Biochemist: How does a small binder grip a surface that mixes greasy side chains with exposed acids? This site on a manganese transport regulator from a Candidatus Bathyarchaeota archaeon poses that problem.

The target sequence, possibly a single domain, is MSEIFKHKRIEDYLIAIYSLMKISSDGWVNNSSLAEFLGVSKSTTTEAVQRLNNIGLCNYVPYRGVKLTIEGENLAFKYILKREILECLYNYLLKFNIDEKVISEICSIEHYIDDKSVFRICKVLNIPSQCPHGNPLPCNNICLNGGKCPLEV

The starting 74-residue minibinder is MPDDVPLSPAERARLDRIERAYEPFARTGDPEAAARLLRVLGLPTGPSSAFAIPLDYKLAVFRIRQAARRRAAQ

Structural biologist: The binder's third helix lays F51, L55, L59 and F62 against the target's nonpolar patches, with polar contacts to the target's E36, E87 and E100. All structures and outcomes here are model predictions, so experiments might disagree.

Biochemist: What does A to G at position 50 do?

Structural biologist: Predicted affinity is essentially unchanged, and the starting design remains the current lead. Glycine gives up alanine's contact with the target's I98 but keeps the backbone hydrogen bond to E87, suggesting that the methyl group contributes little.

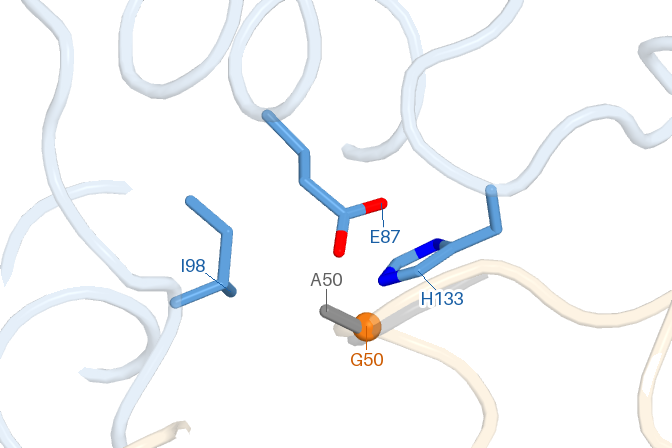
A to G at position 50 near the target's E87, I98 and H133, with the old side chain gray, the new one orange and target residues blue. Only one of the repeated predictions is pictured each time, with dashes for its possible hydrogen bonds; only those that persist from model to model count as bonds in the text.

Biochemist: And P to G at position 47?

Structural biologist: Computed binding holds steady, so the mutation is set aside. This loop position loses a backbone hydrogen bond to the target's N135 and contact with P136, while the binder's S49 picks up the target's C131.

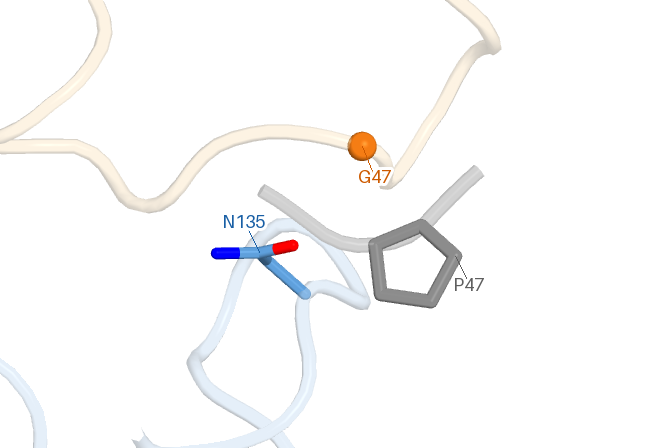
P to G at position 47 near the target's N135, with the old binder laid onto the new pose.

Biochemist: What about Y to N at position 22, F to N at 51 and L to M at 55?

Structural biologist: Predicted affinity falls, and the variant is dropped. It has no reliable placement on the target, so its contacts are unknown. Replacing the ring that rests on the target's I80, R83 and C107 with a small amide is a plausible cause, but nothing isolates it.

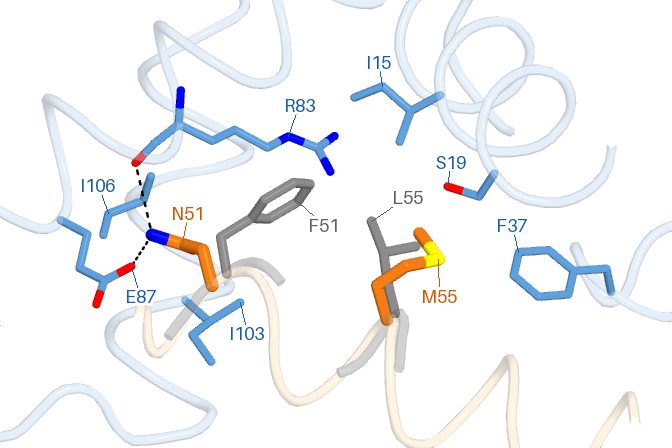
F to N at position 51 and L to M at 55, with target residues including I15, F37 and R83.

Biochemist: P to Q at position 54?

Structural biologist: Predicted affinity rises sharply, making this the current lead. Both residues touch the target's I103. The binder's A50 now reaches I103 too, and F62 gains the target's F37, although F25 leaves I103 and K58 loses its hydrogen bond to the F37 backbone. Those trades hardly explain so large a gain. Proline lacks a backbone NH, so replacing it may let the third helix settle better.

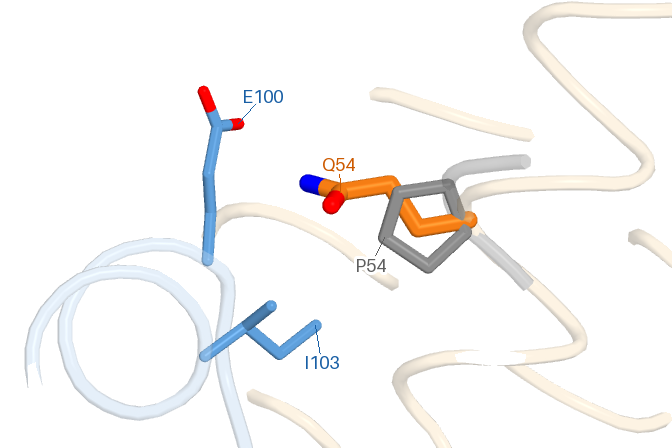
P to Q at position 54 beside the target's E100 and I103.

Biochemist: How does K to D at position 58 fare?

Structural biologist: Computed binding goes down steeply, so lysine stays. Aspartate still touches the target's F37, but the binder's Y22 loses a hydrogen bond to the target's E100, and A26 and S49 lose packing, even as F51 gains neighbors. A short, negative side chain may suit this acid-bordered aromatic patch less well than lysine does.

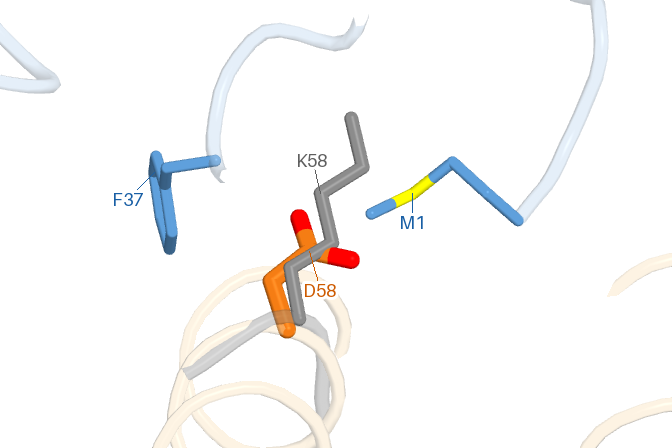
K to D at position 58 with the target's M1 and F37.

Biochemist: Take A to V at position 26, S to F at 49 and A to V at 50.

Structural biologist: That variant underperforms in silico and is not kept. F49 spreads across the target's E87, C88, C131 and H133, among others, but sacrifices serine's hydrogen bond to E84. Both valines retain their backbone hydrogen bonds, while the binder's Y22 loses its bond to E100. The added bulk may unsettle the existing fit.

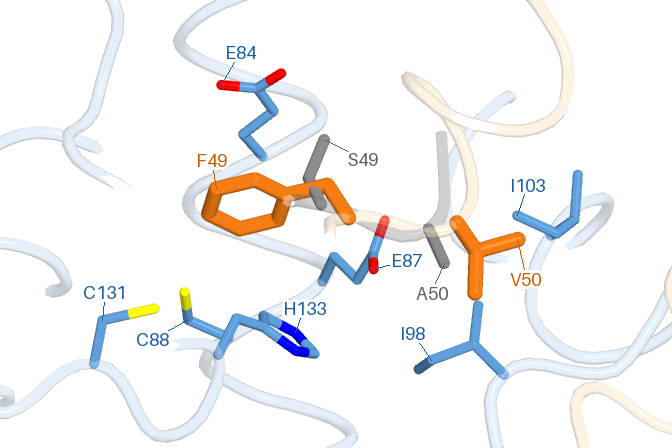
S to F at position 49 and A to V at 50, with target residues including E84, E87 and I98.

Biochemist: And A to Q at position 34, P to G at 47 and Q to R at 66?

Structural biologist: Predicted affinity is higher, and all three pass into the current lead. At 66, glutamine's hydrogen bond to the target's S33 gives way to one between arginine and the I23 backbone. The binder's F25 also regains the target's I103. Neither Q34 nor G47 makes lasting contact, and G47 alone is neutral in the starting design, so R66 is a plausible but unproven contributor.

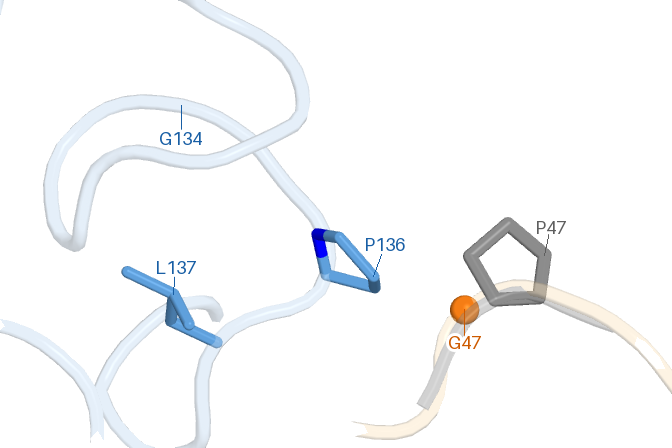
P to G at position 47 near the target's G134, P136 and L137.

Biochemist: What happens with A to K at position 50, F to M at 51 and L to M at 59?

Structural biologist: The combination is predicted to diminish binding greatly and is discarded. K50 loses the target's I103, and M51 trades I15, I80 and C107 for I103 and I106, though M59 adds L20. The binder's K58 also ends up near the target's like-charged K8. Poorer packing and repulsion could both contribute.

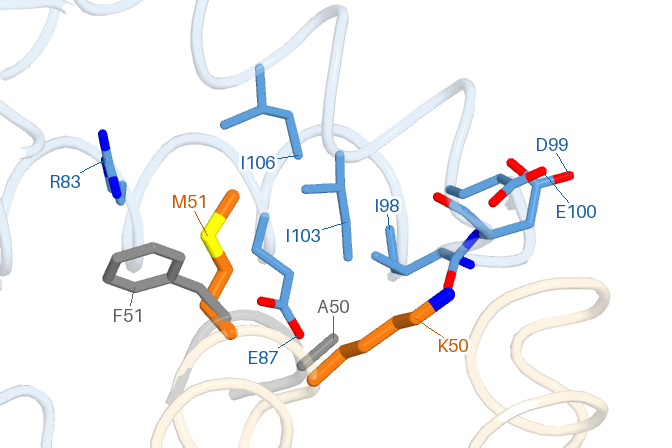
F to M at position 51 and A to K at 50, with target residues including R83, I98 and I103.

Biochemist: G to S at position 47, K to F at 58 and R to Q at 69?

Structural biologist: Predicted affinity is far lower, so the current lead stands. Q69 cannot keep arginine's salt bridge to the target's E36, and the binder's R66 loses its hydrogen bond. F58 still meets the target's F37, while S47 only grazes P136. Removing two positive charges near an acidic surface may be the cost.

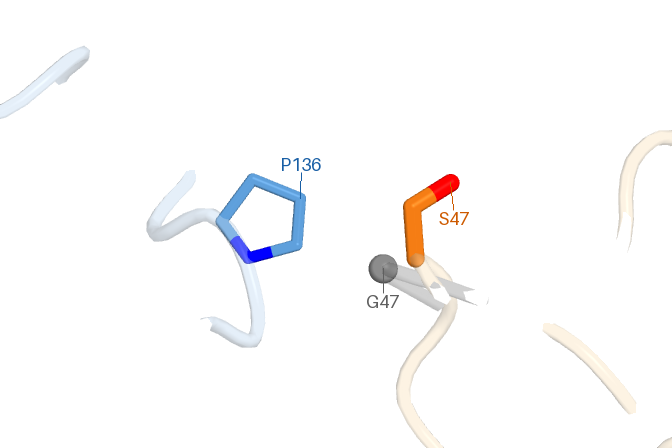
G to S at position 47 near the target's P136.

Biochemist: What about A to F at position 52 alone?

Structural biologist: Computed binding goes down, and alanine stays. Alanine only brushes the target's E84, whereas the ring presses on both I80 and E84. The contacts show no clear penalty, though covering a carboxylate with a nonpolar ring could cost it hydration.

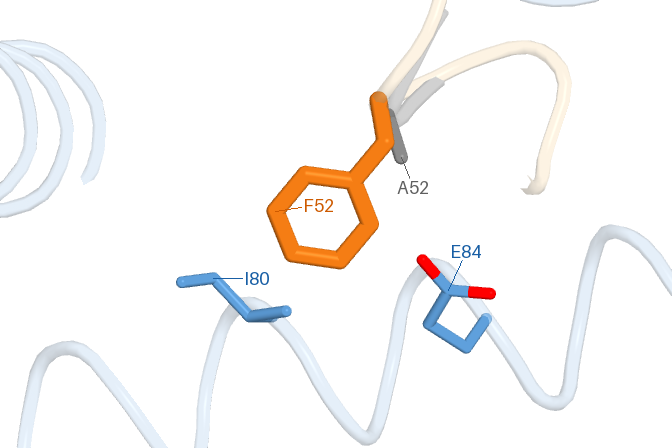
A to F at position 52 beside the target's I80 and E84.

Biochemist: And Q to E at position 54, L to I at 59 and R to M at 66?

Structural biologist: This variant underperforms badly in silico and is dropped. E54 nearly loses the target's I103, I59 loses S19, and M66 cannot make arginine's hydrogen bond to the I23 backbone. The binder's Y22, F25 and A50 shed contacts too, so the blame cannot be assigned to one mutation.

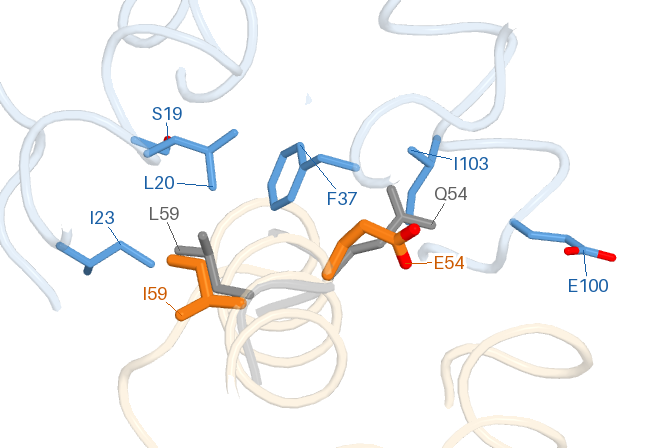
L to I at position 59 and Q to E at 54, with target residues including S19, F37 and I103.

Biochemist: M to S at position 1?

Structural biologist: Predicted affinity barely moves, and methionine stays. In the current lead this end of the binder has no persistent contact with the target, and serine adds none.

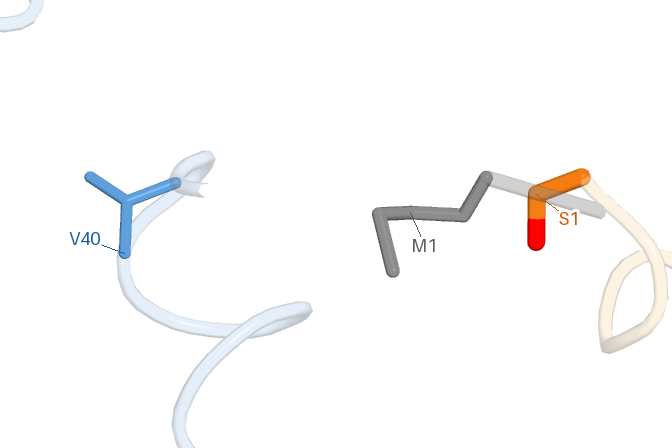
M to S at position 1 with the target's V40.

Biochemist: How about P to L at position 31, F to I at 51 and L to F at 55?

Structural biologist: Computed binding is about level, so none is adopted. I51 keeps the target's R83 and the backbone bond to E87, exchanging I15, I80 and C107 for packing against E87 and I103. F55 holds S19 and F37 but loses I15, and L31 stays peripheral. The binder's R66 loses its hydrogen bond without an overall penalty. In this combination, at least, the core tolerates different hydrophobic shapes.

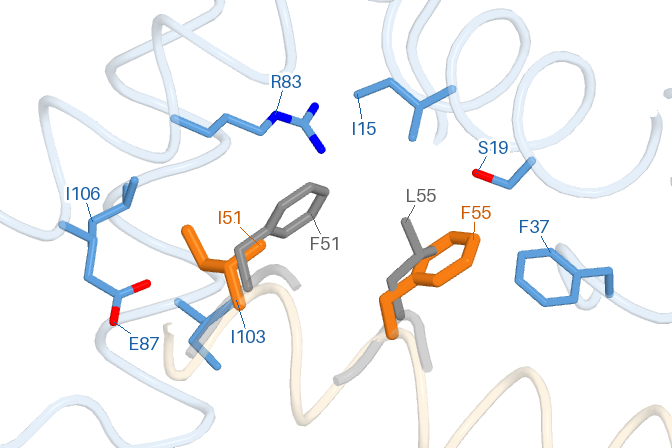
F to I at position 51 and L to F at 55, with target residues including I15, F37 and R83.

Biochemist: Y to F at position 22, A to R at 26 and Q to E at 54?

Structural biologist: Predicted affinity falls, leaving the current lead in place. R26 gains a salt bridge to the target's E100, but F22 lacks the hydroxyl that bonds to that same acid. E54 again pulls away from the target's I103, perhaps repelled by E100. The new ion pair apparently does not compensate.

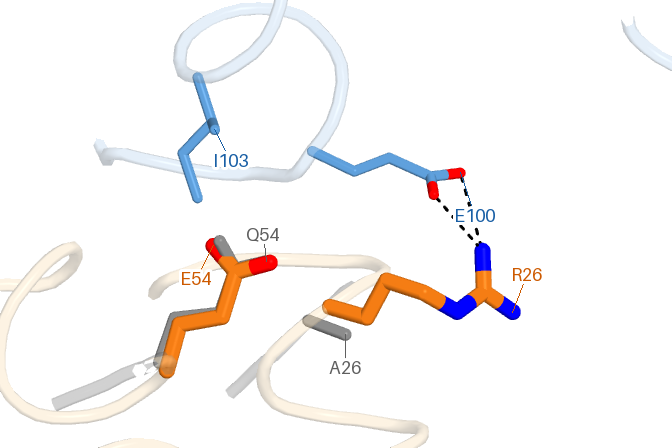
A to R at position 26 and Q to E at 54 beside the target's E100 and I103.

Biochemist: And Y to M at position 22 by itself?

Structural biologist: Predicted affinity is lower, so tyrosine is retained. Methionine loses the hydrogen bond to the target's E100 and finds no stable replacement. This isolates tyrosine's value and fits the declines in the variants carrying N or F here.

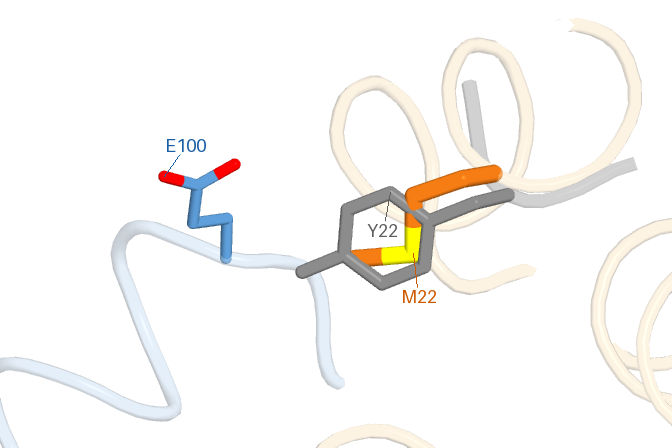
Y to M at position 22 near the target's E100.

Biochemist: What does R to Q at position 63 do?

Structural biologist: Computed binding is much the same, and arginine stays. Both side chains lie against the target's I23, suggesting that charge matters little here. A new backbone hydrogen bond from the binder's S48 to the target's N135 brings no evident gain.

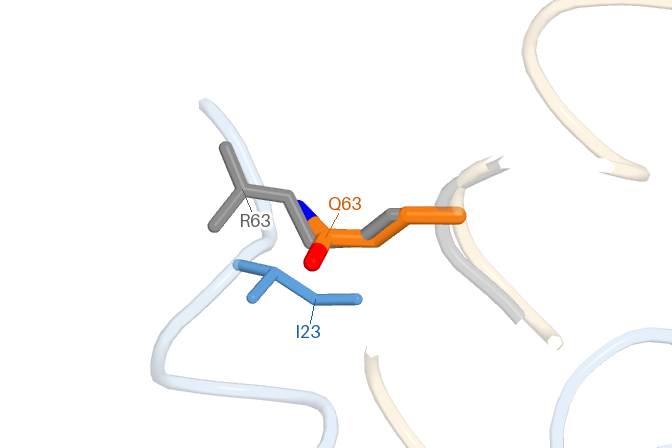
R to Q at position 63 beside the target's I23.

Biochemist: Which design comes out best overall?

Structural biologist: The one with Q34, G47, Q54 and R66. Its predicted affinity is far higher than the starting design's, and its interface is modelled with confidence.

Its sequence is MPDDVPLSPAERARLDRIERAYEPFARTGDPEAQARLLRVLGLPTGGSSAFAIQLDYKLAVFRIRRAARRRAAQ

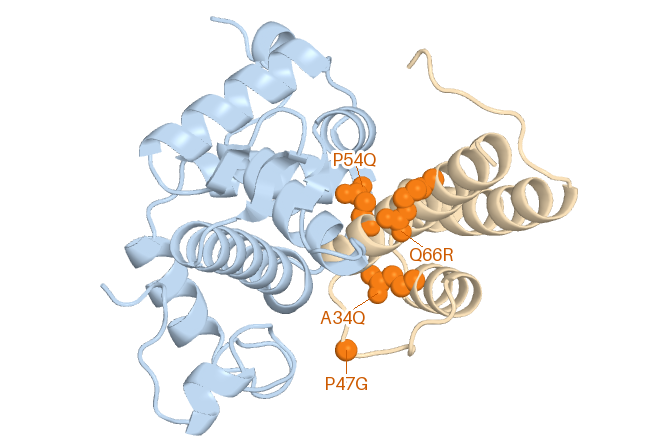
The whole final complex, with the target pale blue, the binder pale orange and side chains that differ from the start as orange spheres.

Biochemist: So what does this target want from a binder?

Structural biologist: The predictions favor a hydrophobic helical face. The binder's F51 fits among the target's I15, I80, R83 and C107, while L55, L59 and F62 cover the patch around I23 and F37. At 54, beside the target's I103, they strongly prefer glutamine to proline.

Around that core, they favor tyrosine at 22 for the target's E100 and lysine at 58 against F37. With less certainty, they support serine at 49 for the target's E84, arginine at 66 for the I23 backbone and arginine at 69 for E36. Small residues suffice at 26 and 50, whose backbones bond to the target's E100 and E87.

They argue against aspartate at 58, a bulky ring at 52 and, from combined mutations only, glutamate at 54 or a polar residue at 51. Extra contact is a poor trade when it displaces the polar partners of the target's acids.